Scientist: The target is a bacterial DUF5615 family PIN-like protein: MRWLADECVSASLVAALRADGHDVLYVAEMAAGMSDADVVTMAATDGRLLLTEDKDFGELTVRFGRAVPGLVLLRIDPTNAKL

The starting minibinder is: QRFRFAIIPDGTDEEFLKFVEEKKEKDPEPLFTVQGVPMYFFKFDDKAVITFVELGDRSLEVAVMGENADEPRKFVESEEFKKIAETLYDVLLN

Computed backbone of the complex, before any changes:
Amino acid sequence: MRWLADECVSASLVAALRADGHDVLYVAEMAAGMSDADVVTMAATDGRLLLTEDKDFGELTVRFGRAVPGLVLLRIDPTNAKL
Amino acid sequence: QRFRFAIIPDGTDEEFLKFVEEKKEKDPEPLFTVQGVPMYFFKFDDKAVITFVELGDRSLEVAVMGENADEPRKFVESEEFKKIAETLYDVLLN
Repeated sequence: MRWLADECVSASLVAALRADGHDVLYVAEMAAGMSDADVVTMAATDGRLLLTEDKDFGELTVRFGRAVPGLVLLRIDPTNAKL
Repeated sequence: QRFRFAIIPDGTDEEFLKFVEEKKEKDPEPLFTVQGVPMYFFKFDDKAVITFVELGDRSLEVAVMGENADEPRKFVESEEFKKIAETLYDVLLN
């Protein structure tokens, strides 16, 4: 699969996907800061599956009318304290 | 004609969890199991499919949109998606 990972996605997840043979572009590795709209545009133009923790990216893809291959939204609480 | 993946999860975690519980009551059978974790398929409307991974007190939502539910269903049933789900499980939930 070809992915575009948002800067909020953990580096360990990106590395795991790359190890499985996926083509992952990672926004955190890019020199220039990208707006959310730039990220959506790149995913649509380059035919990449968008990986993010931010639900607002879903709204941006609809509002811009761009056909990205898909979106994976991560809804895991990594700070789930067991008290 | 082709998938248009424009996915908008538009709820809080509480609203999403309530939605999942309501769907599990009506359709409790998982689509398949990945490493002992059930993967559920929920038709959201004519254009959207939601799959859900439940692991203890956590969940991972993957929502896929297409022009009709049959195309998103074929993707989530594919071996390619099953491998993606295993990677997500290993990194995010383990």

Colleague: All structures and binding effects here are computed estimates, which only experiments could confirm.

Scientist: What happens when the binder takes F5L in a loop, with E80K and I84Y in helix 3?

Colleague: Predicted binding is weaker, so the start remains the incumbent. The mutations remove one ring, reverse a charge and add another ring, but neither design can be placed reliably on the target, so contacts offer no explanation.

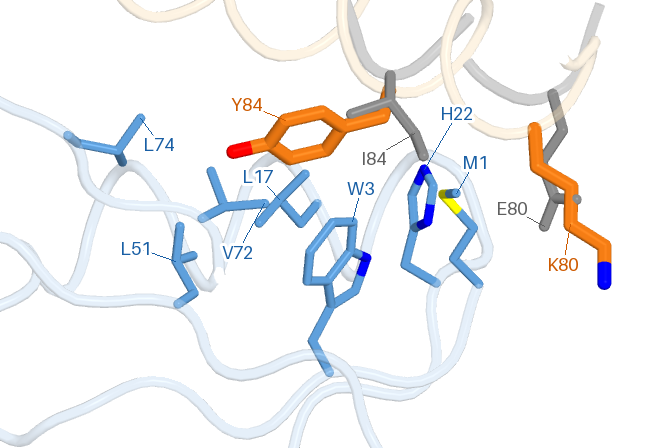
Binder mutations I84Y and E80K, with old side chains gray, new ones orange, and target residues, including Met1, Trp3 and His22, blue. Dashes in these pictures mark polar contacts in a single prediction; the text counts only contacts that most of the models share.

Scientist: What about F5I and I7M in the loop, with L92M in helix 3?

Colleague: The prediction is about level, and the start stays. This mutant does settle into a defined position, with its Ile5 against target Gly58, Val68 and Leu71, its Met7 against target Gly58 and Val62, and its Met92 against target Leu74 and Ile76. Those nonpolar contacts bring no clear advantage.

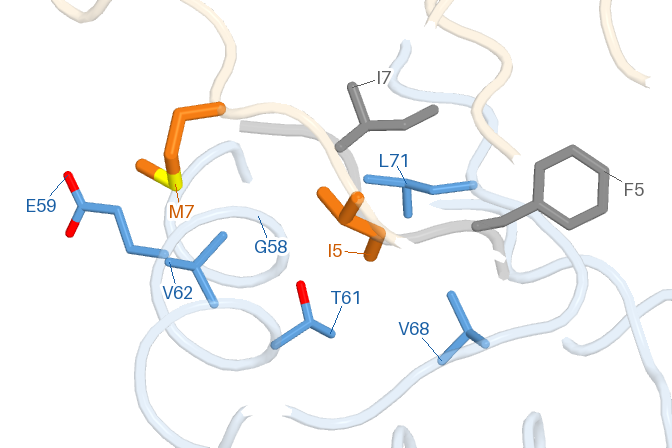
F5I and I7M with target Gly58, Val62, Val68 and Leu71, the old binder overlaid on the new pose.

Scientist: And F5A, A6L, F16M and R58F?

Colleague: There is no appreciable predicted change, so none is kept. The mutations span the early loop, helix 1 and strand 4, and the binding arrangement is as uncertain as before.

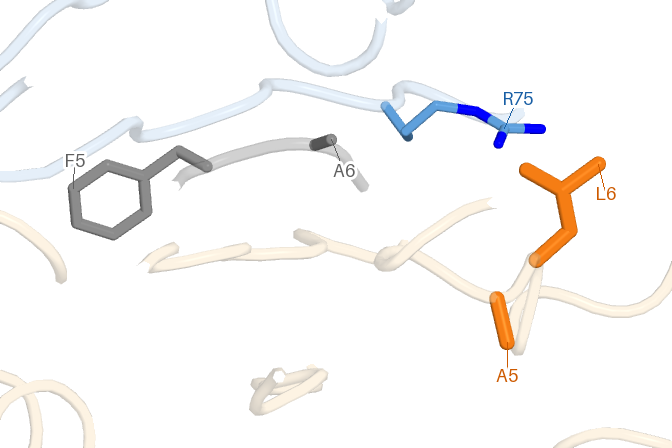
F5A and A6L with target Arg75, the old binder overlaid on the new pose.

Scientist: How do F5G and I8V in the loop fare with A63D in strand 4?

Colleague: They give a predicted gain, and this mutant becomes the incumbent. The binder now has a defined placement, with its Val8 against target Lys55 and Arg75 and its Asp63 against target Leu73. Its Gly5 makes no lasting contact. Removing the ring there may free the loop, but no mutation can be credited alone.

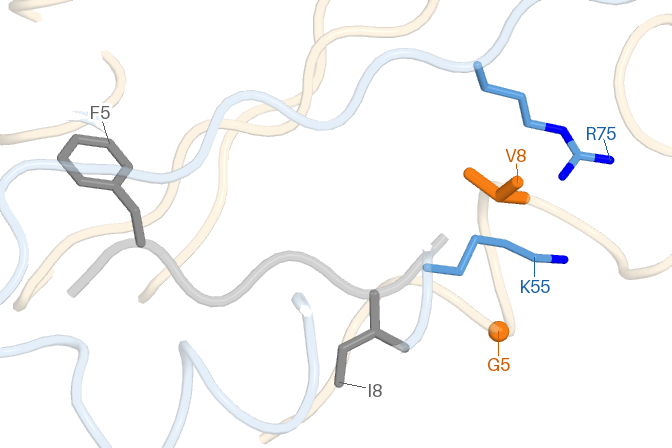
I8V and F5G with target Lys55 and Arg75, the old binder overlaid on the new pose.

Scientist: From there, what do R2K, D13P and V64M do?

Colleague: Predicted binding is much the same, and the incumbent holds. Proline in helix 1 removes binder Asp13's salt bridge to target Arg75, but also its like-charge approach to target Asp77, so the effects may cancel. Binder Met64 only grazes the target, and Lys2 has no regular partner.

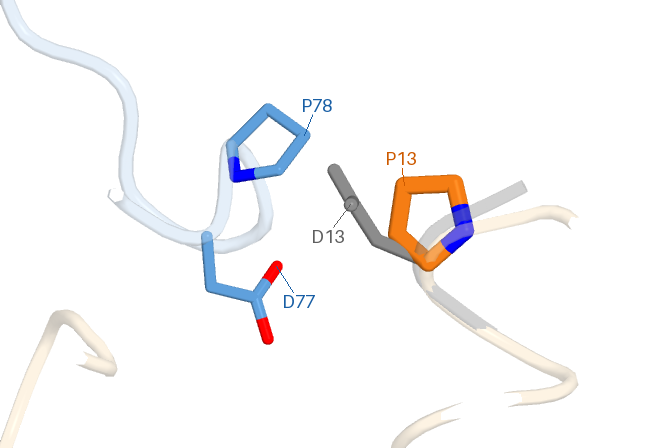
D13P with target Asp77 and Pro78, the old binder overlaid on the new pose.

Scientist: What about R4G, E14D, S59H and E80K?

Colleague: It is roughly a tie in the prediction, so these are dropped. The binder shifts and loses the salt bridge from its Arg4 to target Glu59, suggesting that pair is dispensable. Binder position 80 rests against target Met1 with either charge, and its His59 skims target Arg75 through Asp77 as serine does.

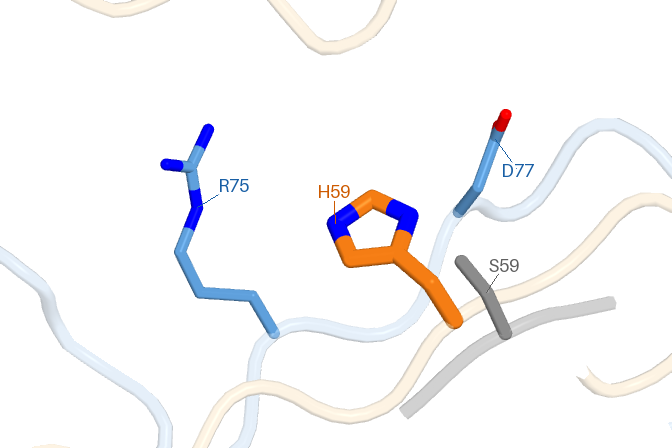
S59H with target Arg75 and Asp77.

Scientist: And L17H in helix 1, D57G in a loop, and E61H and M65Y in strand 4?

Colleague: This mutant comes out ahead in the prediction and takes over. In a shifted pose, binder Gly57 and Tyr65 add backbone hydrogen bonds to target Thr79 and Leu71, respectively. Binder His61 keeps the backbone bond to target Arg75 and adds a hydrogen bond to target Asp77, while binder His17 meets target Thr79. Longer strand pairing plausibly helps, as might removing two acidic side chains near target Asp77.

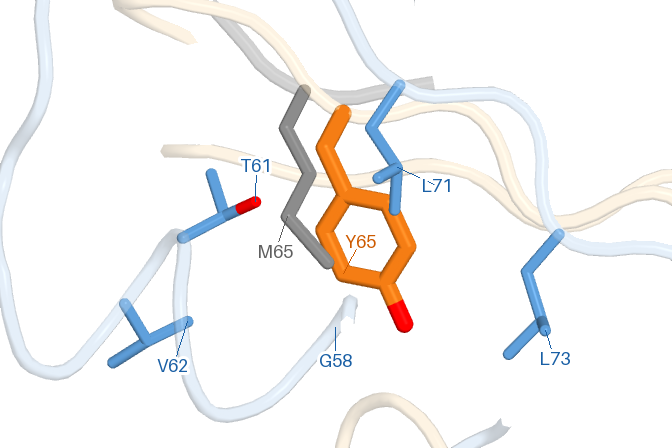
M65Y with target Thr61, Val62, Leu71 and Leu73.

Scientist: What follows from R2Y, G56V, R58I and E80T?

Colleague: A predicted loss, leaving the incumbent in place. The incumbent's Arg58 brushes target Ile76 through Thr79 and its Glu80 lies against target Met1, whereas the mutant has no reliable placement. Branched side chains on both sides of binder Gly57 might strain that turn, though the cause is unresolved.

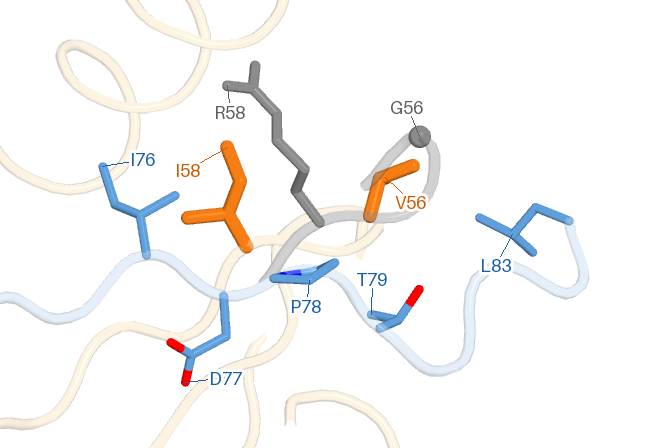
R58I and G56V with target Ile76 through Thr79, the mutant overlaid on the earlier pose.

Scientist: How about E80D, L92H and L93M, all in helix 3?

Colleague: That mutant falls behind in the prediction and is set aside. Binder His92 still meets target Ile76, but a polar ring probably suits that nonpolar partner less than leucine does. The binder's shorter Asp80 hardly reaches target Met1, and position 93 loses its faint contact with target Ile76.

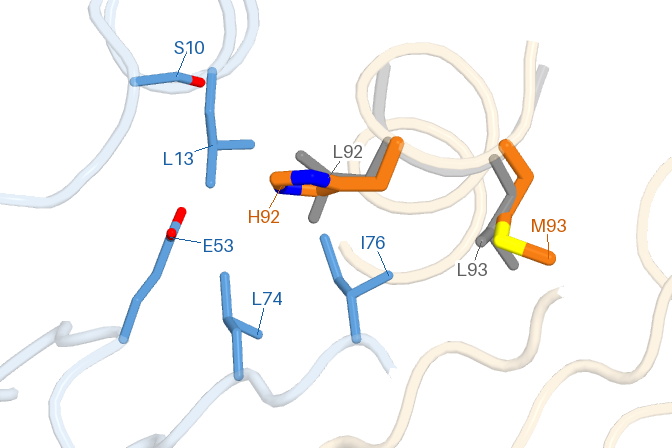
L92H and L93M with target Leu13, Leu74 and Ile76.

Scientist: And V62Q, F75H and L88F?

Colleague: Predicted binding weakens, so the incumbent stays. Its Val62 in strand 4 touches target Leu74, its Phe75 in helix 2 touches target Met1, and its Leu88 in helix 3 touches target Leu13 and Leu74. The mutant cannot be positioned with confidence. Two polar replacements and a bulkier ring may disrupt this hydrophobic packing.

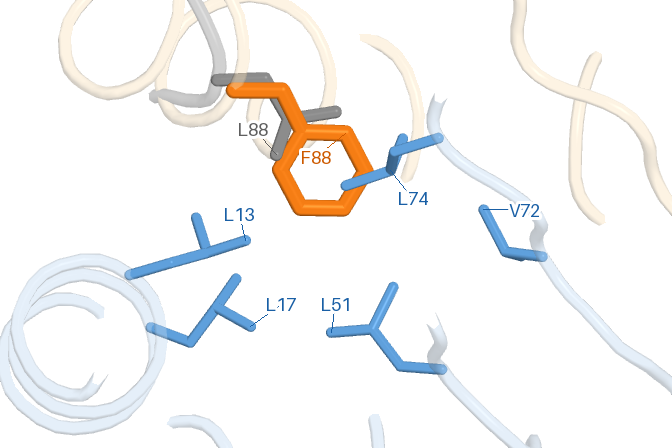
L88F with target Leu13, Leu17 and Leu74.

Scientist: What do Q1G, V8D and E14D change?

Colleague: Little in predicted binding, and they are not carried forward. Binder positions 1 and 8 give up glancing contacts with target Glu59 and Arg75, and its Asp14 gains one with target Lys82. These positions appear peripheral in this pose.

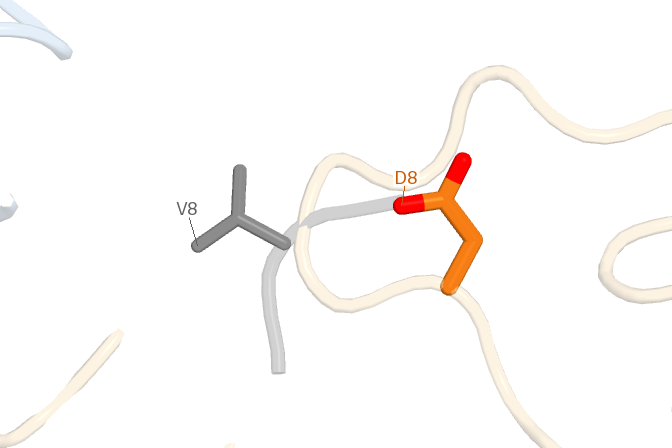
V8D, with the old binder overlaid on the new pose and no target residue close enough to draw.

Scientist: What about P9T, H17Q and S59K?

Colleague: They bring a predicted loss and are discarded. As the pose shifts, binder position 59 loses its backbone hydrogen bond to target Asp77, and position 17 loses contact with target Thr79. A new bond from binder Arg58 to the backbone of target Asn80 apparently does not compensate. Lysine near an aspartate sounds attractive, yet no salt bridge forms.

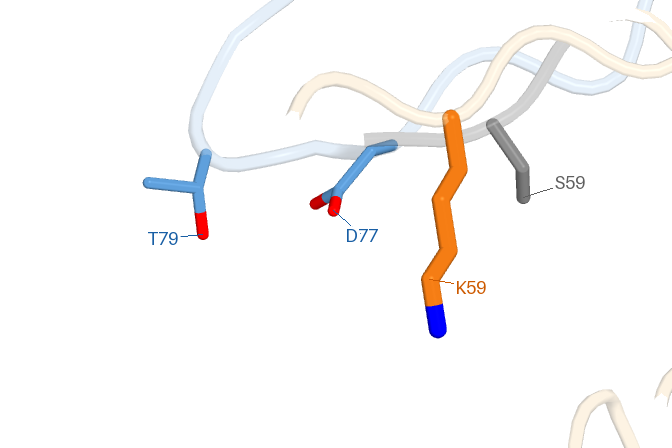
S59K with target Asp77 and Thr79.

Scientist: And Y40V, S59A and Y89V?

Colleague: Predicted binding is stronger, making this the incumbent. Binder Ala59 keeps the backbone bond to target Asp77, so that bond needs no serine hydroxyl. The pose moves, and binder Asp63 gains a salt bridge to target Arg75. Binder positions 40, in strand 2, and 89, in helix 3, lack persistent target contacts before and after, so any contribution from them is probably indirect.

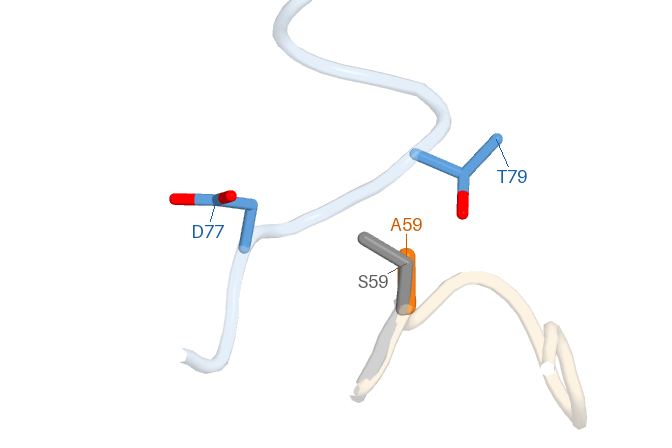
S59A with target Asp77 and Thr79.

Scientist: How do D45S, E67N and L88I fare?

Colleague: They yield a predicted gain, and all are kept. Where the binder's loop residue Glu67 leans on target Ala67, Asn67 hydrogen-bonds to the backbone of target Val68. Binder Ile88 retains target Leu13 and Leu74 as partners, while nearby its Val91 gains target Ser12 and its Leu92 loses target Leu13. Binder Ser45 has no stable target contact. The new bond or the adjusted helix packing could account for the gain.

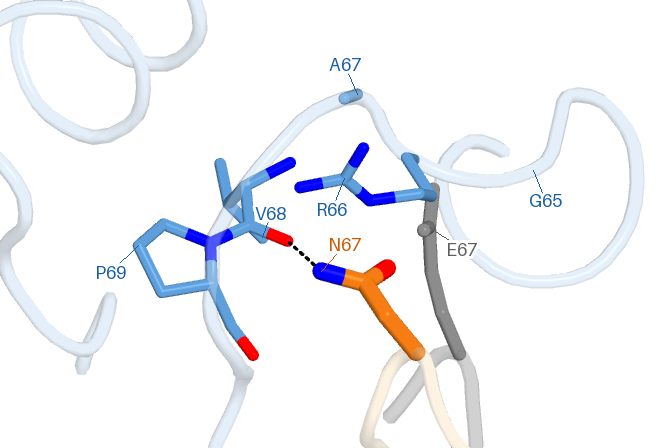
E67N with target Arg66, Ala67 and Val68.

Scientist: What about R4E, F16L and G57D?

Colleague: This mutant comes out behind in the prediction and is not adopted. Binder Phe16 lies against target Lys55 and Arg75, contacts the smaller leucine loses. Binder Asp57 keeps the backbone pairing with target Thr79, but another bond to that residue passes to binder Gly56. Losing the ring or glycine's flexibility may be costly, even though binder His61 regains a hydrogen bond to target Asp77.

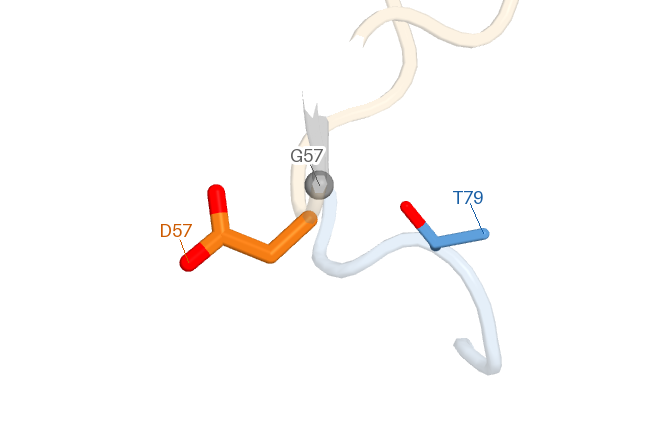
G57D with target Thr79.

Scientist: And H17R and E22K in helix 1, with V53I in strand 3?

Colleague: The prediction is essentially unchanged, so the incumbent stands. None of these binder positions engages the target consistently in either design, including His17, which by now has lost its contact with target Thr79.

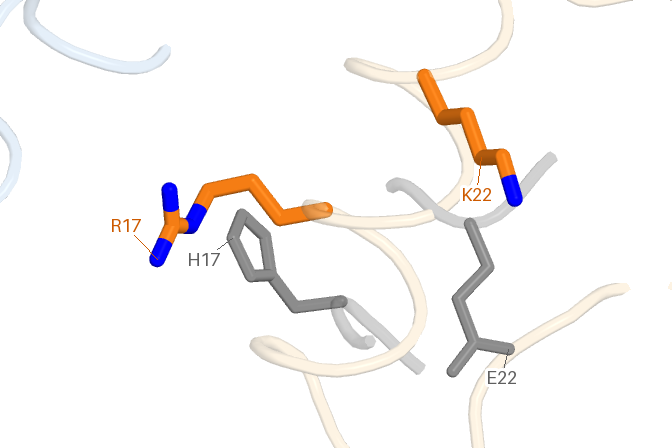
H17R and E22K, with no target residue close enough to draw.

Scientist: Which design is best overall?

Colleague: The one carrying F5G, I8V, L17H, Y40V, D45S, D57G, S59A, E61H, A63D, M65Y, E67N, L88I and Y89V. Its predicted binding is far stronger than the start's, and its interface is modelled with confidence.

Its sequence is: QRFRGAIVPDGTDEEFHKFVEEKKEKDPEPLFTVQGVPMVFFKFSDKAVITFVELGGRALHVDVYGNNADEPRKFVESEEFKKIAETIVDVLLN

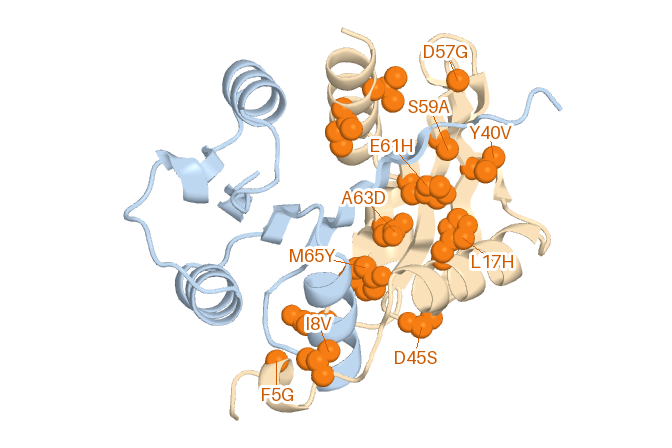
The final complex, with the target pale blue, the binder pale orange, and side chains that differ from the start as orange spheres.

Scientist: So what does this target want from a binder?

Colleague: The predictions favor extended backbone pairing, with binder Gly57, Ala59, His61, Asp63 and Tyr65 bonded to target Thr79, Asp77, Arg75, Leu73 and Leu71, respectively. Small residues seem to suit binder positions 57 and 59, an acid at 63 complements target Arg75, and an amide at 67 reaches the target backbone.

They also favor nonpolar packing alongside: binder Val62, Ile88, Val91 and Leu92 over target Leu13, Leu74 and Ile76, binder Ile84 against target Trp3 and His22, and binder Phe75 against target Met1. Binder Phe16 offers a ring to target Lys55 and Arg75, its Asp13 pairs with that lysine, and its Thr87 hydrogen-bonds to target Asp20.

The predictions argue against polar residues in the hydrophobic patch, a large ring at binder position 88, crowding around its Gly57, lysine at 59, and trimming its Phe16. Because every mutant combines several mutations, each of these preferences remains an inference.